Interviewer: What is the starting design, and how does it sit? The target is a Burkholderiaceae vanillate O-demethylase oxidoreductase of the flavodoxin reductase family, possibly just one domain.

Target: MSDSSQKALLFAAGIGITPLLAMAQELAFNQRPFDLHYFARSTEFAAFQDRLSNMEHSGNVHYHYGLTPEATERAVGYAVEAVPSNTHAYCCGPTAFMDVVVAHARQWIYPGNIHLEYF

Starting nanobody: QVQLVESGGGLVQAGGSLRLSCAASGFTFSNYIMAWYRQAPGKEREWVAAIKSNGDRTRYADSVKGRFTISRDNAKNTVYLQMNSLKPEDTAVYYCNVNLLKTRSSSEDYWGQGTQVTVSA

Predicted structure:
Amino acid sequence: MSDSSQKALLFAAGIGITPLLAMAQELAFNQRPFDLHYFARSTEFAAFQDRLSNMEHSGNVHYHYGLTPEATERAVGYAVEAVPSNTHAYCCGPTAFMDVVVAHARQWIYPGNIHLEYF
Amino acid sequence: QVQLVESGGGLVQAGGSLRLSCAASGFTFSNYIMAWYRQAPGKEREWVAAIKSNGDRTRYADSVKGRFTISRDNAKNTVYLQMNSLKPEDTAVYYCNVNLLKTRSSSEDYWGQGTQVTVSA
Repeated sequence: MSDSSQKALLFAAGIGITPLLAMAQELAFNQRPFDLHYFARSTEFAAFQDRLSNMEHSGNVHYHYGLTPEATERAVGYAVEAVPSNTHAYCCGPTAFMDVVVAHARQWIYPGNIHLEYF
Repeated sequence: QVQLVESGGGLVQAGGSLRLSCAASGFTFSNYIMAWYRQAPGKEREWVAAIKSNGDRTRYADSVKGRFTISRDNAKNTVYLQMNSLKPEDTAVYYCNVNLLKTRSSSEDYWGQGTQVTVSA
């Protein structure tokens, strides 16, 4: 985990939410700020709804359902632009999703602060 | 091979101005955030400023906000640091920096040789 004073930026798609949910729960327990962006089809979201809603007191959770690839790319871009360049970003999802996140993040966030999680 | 070459340092009186340049080669310059750091004698290297790959966003350390301006020219593969209202506390070696992805899970910092800025009282 990164510097405790920095807000963490988390990008999860599909079943990639599982490792990032654990990370977000740890951040919430330690009262560290985070932005979590979860991209999913609606049926996948139902399995984690209680855990995610419980964390909304500790961090910002942003739900993105059924977005086109273009809308996904825009949402990722806006999220990256909203944080300081020394932010630590964590990403887990299908390869195409992670490629989009890395391509946008490296334009502003230091690449050494971009962390890919694999499932 | 990645190269970063800083220039434009020198001796200047307090209140004066300098413009630093960093010429970059060996990577796709327009794909990456660029940064300036500085290191005063006996101190750790500290971050000064950063600029987004397309140049439209910048960030500054609190100690230089309002006095320093980072910019880039992607056609010339060059990043600049305009330093105004210089103080003796700004005396340091200034380094251009890029952090490049080597794999999807690893990266490496590259630094120039540095350029000395000395601000006399």

Designer: Every structure and change in binding here is computed, not measured. Numbering runs sequentially along each chain, without an antibody scheme.

In the binder's CDR1, Y32 rests against target R106 and P111, while I33 meets target R106 and W108. In CDR2, K52 forms a salt bridge with target E81, R57 hydrogen-bonds to that residue's backbone, and both lean on target W108. Binder S53 bonds to target Q107, and binder R59 touches target P84. In CDR3, N99 and L101 meet target P111, and R104 reaches target D99 and L116.

Interviewer: Take the binder substitution L101→G. Is predicted binding increased, decreased or unchanged?

Designer: Decreased. The leucine lies against target P111, and the mutant has no reliable pose. Glycine removes that nonpolar contact and loosens the backbone, either of which could unsettle CDR3. The starting design remains the incumbent, our best so far.

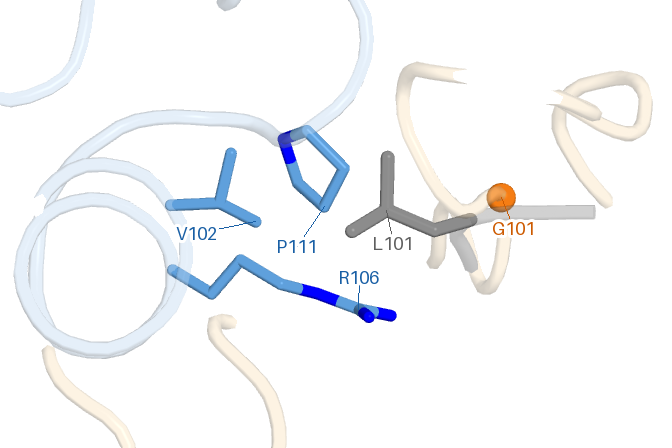
Binder L101→G, with the old side chain in gray, the new residue in orange, and target V102, R106 and P111 in blue. The close-ups each come from a single predicted structure, whose polar contacts are dashed; some don't hold up in repeat predictions, and the text doesn't count them.

Interviewer: Is S53→I expected to enhance or reduce affinity?

Designer: Expected to reduce it. This CDR2 serine sits against target Q107, hydrogen-bonding through both backbone and side chain. The mutant cannot be placed with confidence, perhaps because isoleucine lacks the hydroxyl and adds branched bulk where the backbones meet.

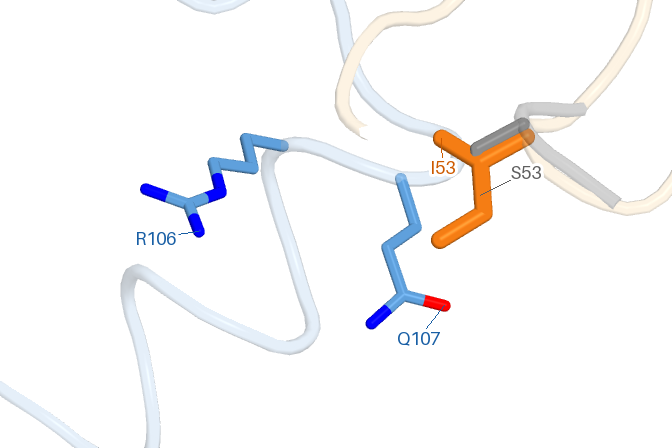
Binder S53→I overlaid on the incumbent's pose, with target R106 and Q107.

Interviewer: What is your verdict on I51→W with R104→W: help, hindrance or neither?

Designer: A predicted hindrance. Binder I51 in CDR2 only grazes target W108, whereas binder R104 forms a salt bridge with target D99 and touches target L116. No convincing complex emerges. Added bulk or lost charge could be responsible, and this pair cannot separate them.

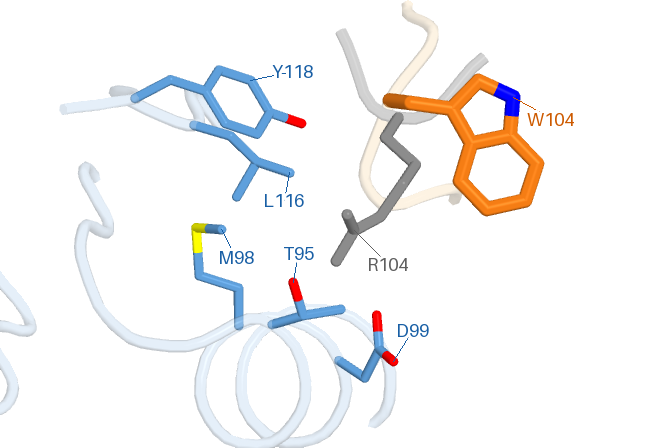
Binder R104→W overlaid on the incumbent's pose, with target D99, L116 and Y118.

Interviewer: How would you classify binding after I33→T with S53→H?

Designer: Decreased, in the prediction. Binder I33 shares a backbone hydrogen bond with target R106 and lies against target W108. Threonine offers that ring less nonpolar surface, and histidine may crowd target Q107 where serine fits. Both explanations are inferences, since the mutant's placement is uncertain.

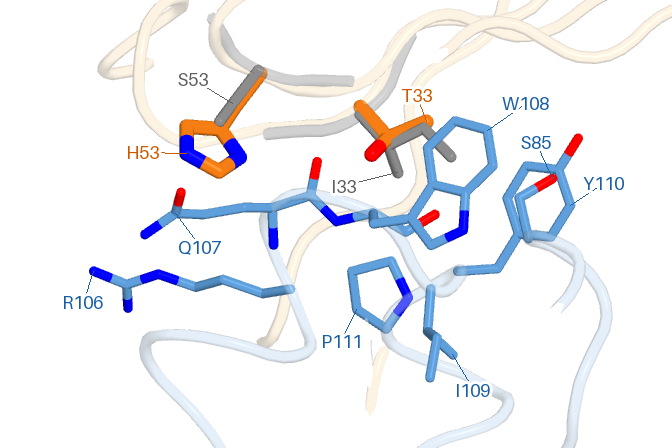
Binder I33→T and S53→H overlaid on the incumbent's pose, with target R106, Q107 and W108.

Interviewer: Should A50→W with R104→W raise or lower affinity?

Designer: The pair is expected to lower it. Binder A50 in CDR2 just brushes target S85, so tryptophan may not fit there. The other substitution removes the charge that pairs with target D99. There is no dependable pose, and neither change can be singled out.

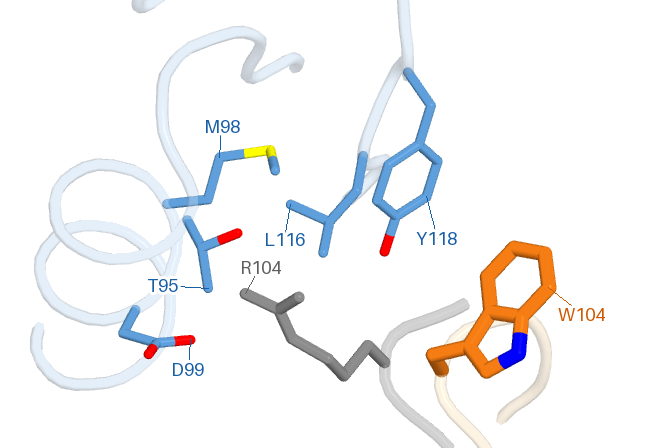
Binder R104→W overlaid on the incumbent's pose, with target T95, D99 and L116.

Interviewer: Is I33→R a help or a hindrance?

Designer: A help to predicted binding, and it becomes the incumbent. Arginine keeps the backbone bond to target R106 and the contact with target W108. It adds a hydrogen bond to that tryptophan's backbone and reaches target I109 and Y110, suggesting that a long side chain suits this stretch.

Elsewhere, binder L101 gains contact with target R106, and binder D109 with target Y110, although binder S53 loses its side-chain bond to target Q107.

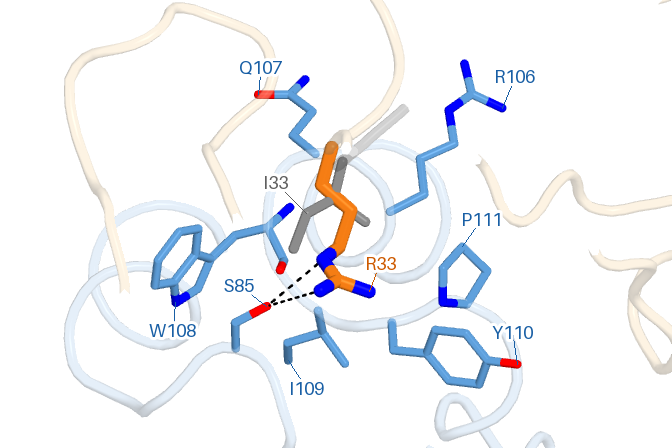
Binder I33→R, with target R106, W108, I109 and Y110.

Interviewer: With binder R33 carried forward, does N99→R increase or decrease binding?

Designer: Predicted binding decreases sharply. In the incumbent, this CDR3 asparagine nestles against target Y110 and P111, hydrogen-bonding to the tyrosine and to the backbone of target G112. The mutant has no trustworthy pose. Arginine is probably too long to reproduce those close polar contacts.

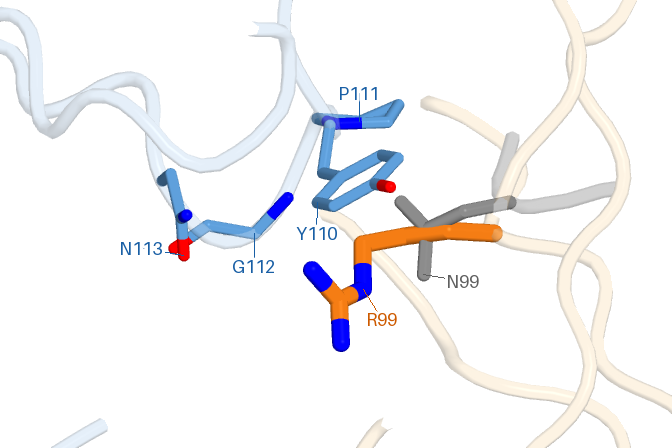
Binder N99→R, with target Y110, P111 and G112.

Interviewer: Is I51→W by itself expected to be enhancing or reducing?

Designer: Expected to be strongly reducing. The isoleucine's faint contact with target W108 does not explain this, and the mutant's placement is unresolved. This position usually faces into a nanobody's fold, so a large ring might distort CDR2.

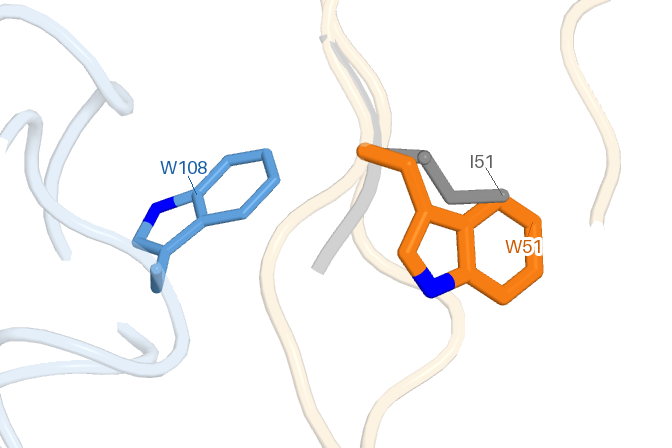
Binder I51→W overlaid on the incumbent's pose, with target W108.

Interviewer: Your verdict on R33→M together with R57→K?

Designer: A predicted help, and both enter the incumbent. Methionine keeps the backbone bond to target R106 and contact with target W108 and Y110. It gives up target I109 and the bond to target W108, but picks up target Q107 and P111. A flexible nonpolar chain plausibly suits these rings.

Lysine, like the arginine before it, bonds to the backbone of target E81 and leans on target W108. Binder K52 now also nestles against target E81, binder S53 regains its bond to target Q107, and binder R59 bonds to target S85. Neither substitution can take the credit alone.

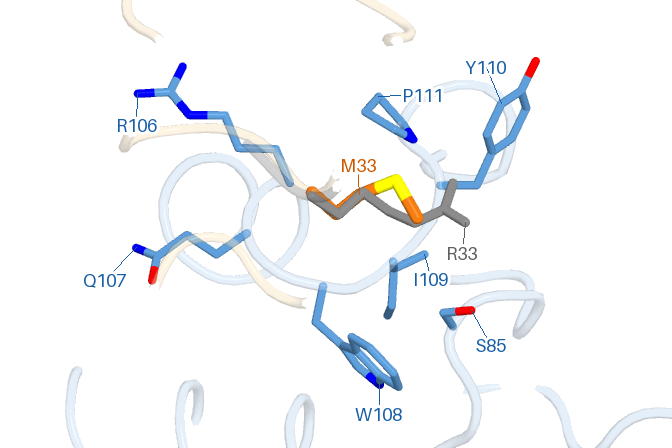
Binder R33→M, with target Q107, W108, Y110 and P111.

Interviewer: Classify Y32→Q with R59→H: increased, decreased or unchanged?

Designer: Greatly decreased, as modelled. Binder Y32 covers target R106 and P111, while binder R59 spans target P84, N86 and W108 and bonds to target S85. No clear binding arrangement survives. Glutamine lacks the aromatic face and histidine the reach, so either loss might matter.

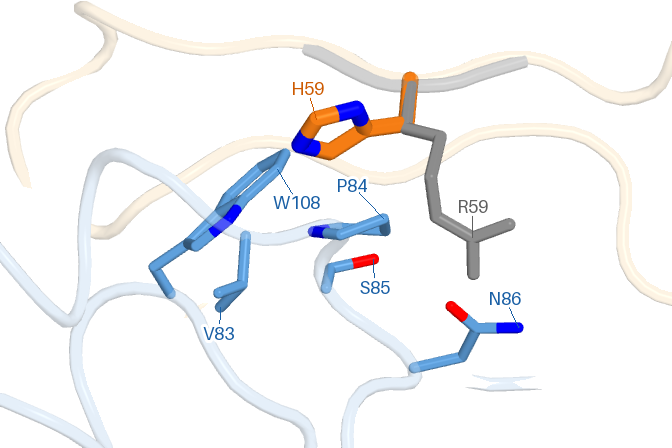
Binder R59→H overlaid on the incumbent's pose, with target P84, S85, N86 and W108.

Interviewer: Would you expect I51→Y to enhance or reduce affinity?

Designer: It is expected to reduce it greatly. Again, the glancing contact between the isoleucine and target W108 explains little, and the mutant cannot be reliably positioned. Taken with the tryptophan result, this suggests that the binder has little room for an aromatic ring here.

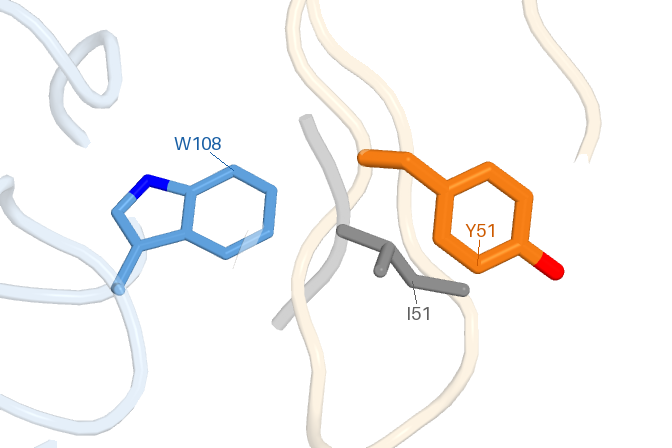
Binder I51→Y, with target W108.

Interviewer: Do M33→T and K57→R together help or hinder?

Designer: They are a large predicted hindrance. No credible pose remains. Threonine probably cannot match methionine's spread over target Q107, W108, Y110 and P111. Arginine at binder position 57 makes the same contacts as lysine in earlier incumbents, so suspicion falls on threonine, though it is not isolated.

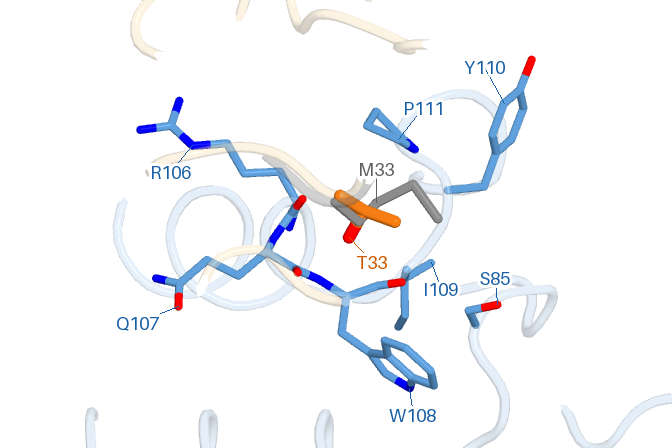
Binder M33→T overlaid on the incumbent's pose, with target W108, Y110 and P111.

Interviewer: Does binding go up, go down or hold with T58→P?

Designer: It is computed to go far down. This CDR2 threonine hardly meets target W108, so direct contact offers no explanation, and the mutant's pose is uncertain. Proline restricts the backbone and removes its amide hydrogen, which could displace the binder's neighbouring K57 and R59.

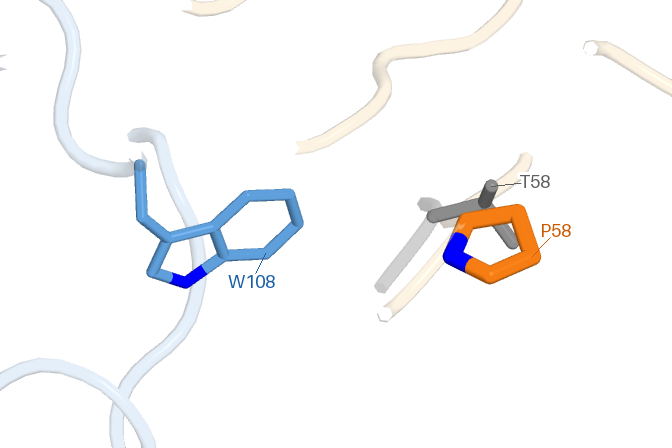
Binder T58→P, with target W108.

Interviewer: Is A50→F with R104→S likely to be enhancing or reducing?

Designer: Expected to be severely reducing. Binder A50 skims target S85 and W108, while binder R104 touches target T95 and L116 and pairs with target D99. The mutant finds no convincing fit. Phenylalanine may crowd its surroundings, and serine sacrifices both reach and charge, but their shares are unknown.

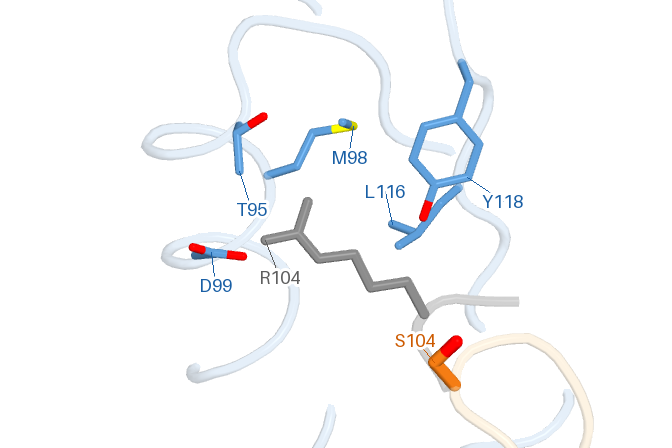
Binder R104→S, with target T95, D99 and L116.

Interviewer: And K57→R with R104→F: help, hindrance or neither?

Designer: A major hindrance, by prediction. Binder K57 meets target E81 and W108, as arginine can too. Phenylalanine cannot replace the salt bridge from binder R104 to target D99, making it the likelier cause. That is tentative, with paired substitutions and no reliable mutant structure.

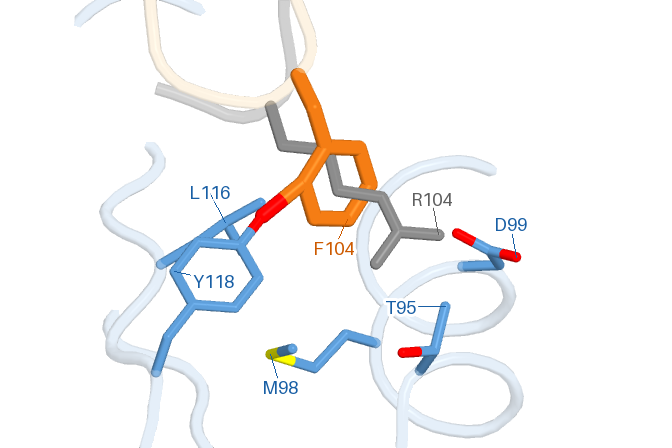
Binder R104→F, with target D99, L116 and Y118.

Interviewer: How do you classify the effect of N31→R?

Designer: Predicted binding is increased, and this mutant becomes the incumbent. The CDR1 asparagine only brushes target R106 and Q107. Arginine puts a positive charge near target R106, which would ordinarily be unfavorable, so the contacts do not explain the gain.

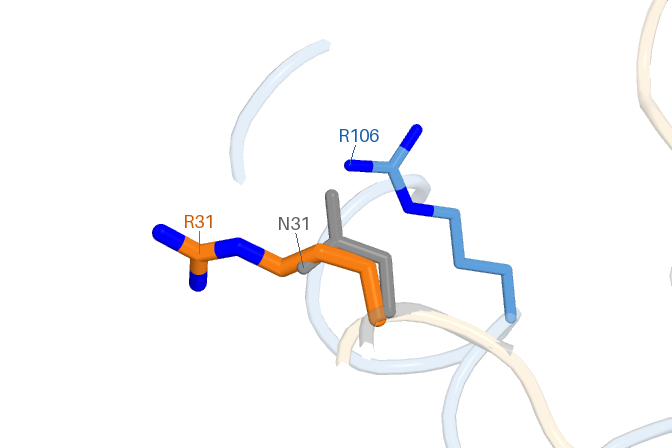
Binder N31→R, with target R106.

Interviewer: On that background, should S53→W enhance or reduce affinity?

Designer: A large reduction is expected. The serine holds target Q107 through backbone and side-chain hydrogen bonds, and the mutant has no settled placement. As with isoleucine and histidine, a bigger residue may keep the backbones from approaching each other.

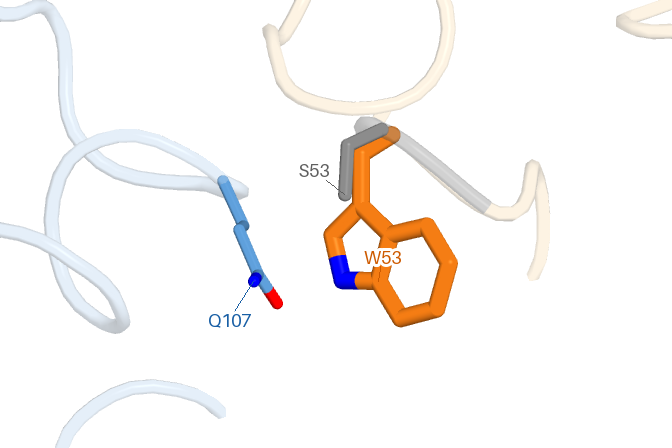
Binder S53→W, with target Q107.

Interviewer: What is the verdict on Y32→N with S53→I?

Designer: A serious hindrance to modelled binding. Asparagine removes the ring lying against target R106 and P111, isoleucine removes the hydroxyl beside target Q107, and no dependable complex results. S53→I is unfavorable alone in the starting design, so this says little about the tyrosine's own importance.

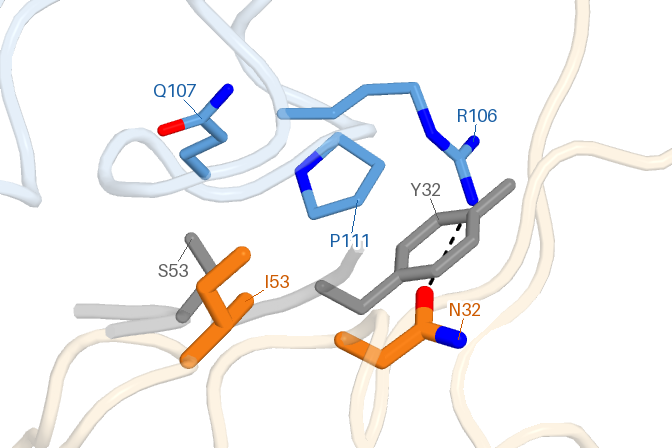
Binder Y32→N and S53→I, with target R106, Q107 and P111.

Interviewer: Which design is best overall?

Designer: The one carrying N31→R, I33→M and R57→K relative to the start. Its predicted binding is far better than the starting design's, with moderate confidence in the interface.

Its sequence is: QVQLVESGGGLVQAGGSLRLSCAASGFTFSRYMMAWYRQAPGKEREWVAAIKSNGDKTRYADSVKGRFTISRDNAKNTVYLQMNSLKPEDTAVYYCNVNLLKTRSSSEDYWGQGTQVTVSA

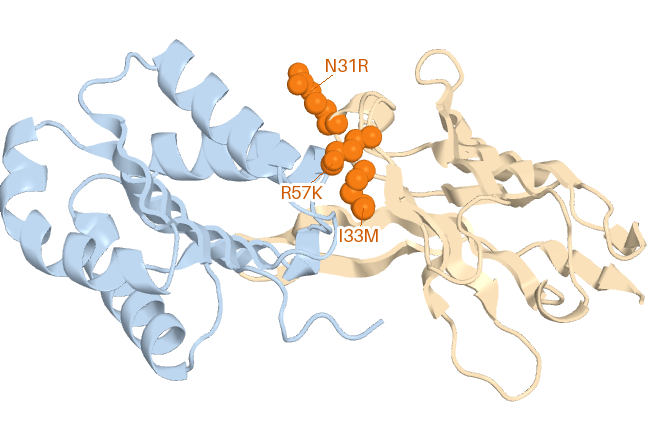
The whole final complex, with the target pale blue, the binder pale orange and the side chains that differ from the start as orange spheres.

Interviewer: So what does this target want from a binder?

Designer: The predictions favor a close fit along the target stretch from R106 to G112. Binder positions 33 and 53 anchor it through backbone hydrogen bonds. Position 33 appears to suit a long, flexible side chain such as methionine or arginine, and position 53 a small polar serine. In CDR3, the predictions favor asparagine at 99 for hydrogen bonding and leucine at 101 against target P111.

Binder K52 and K57 offer positive charges near target E81 and long chains against target W108, while binder R59 reaches the loop around target S85. Arginine at binder position 31 is favored for unclear reasons. The binder's aromatic Y32 and long, charged R59 and R104 seem worth keeping, though none is changed alone. In the best design, binder R104 rests on target Y118 without its earlier salt bridge, so that bridge may not be essential.

The predictions argue against bulk at binder positions 53 and 99, glycine at 101, aromatic rings at 51 and proline at 58. Less certainly, they disfavor threonine at 33 and aromatic rings at 50. Even CDR2 residues that scarcely meet the target may be needed to hold their neighbours in place.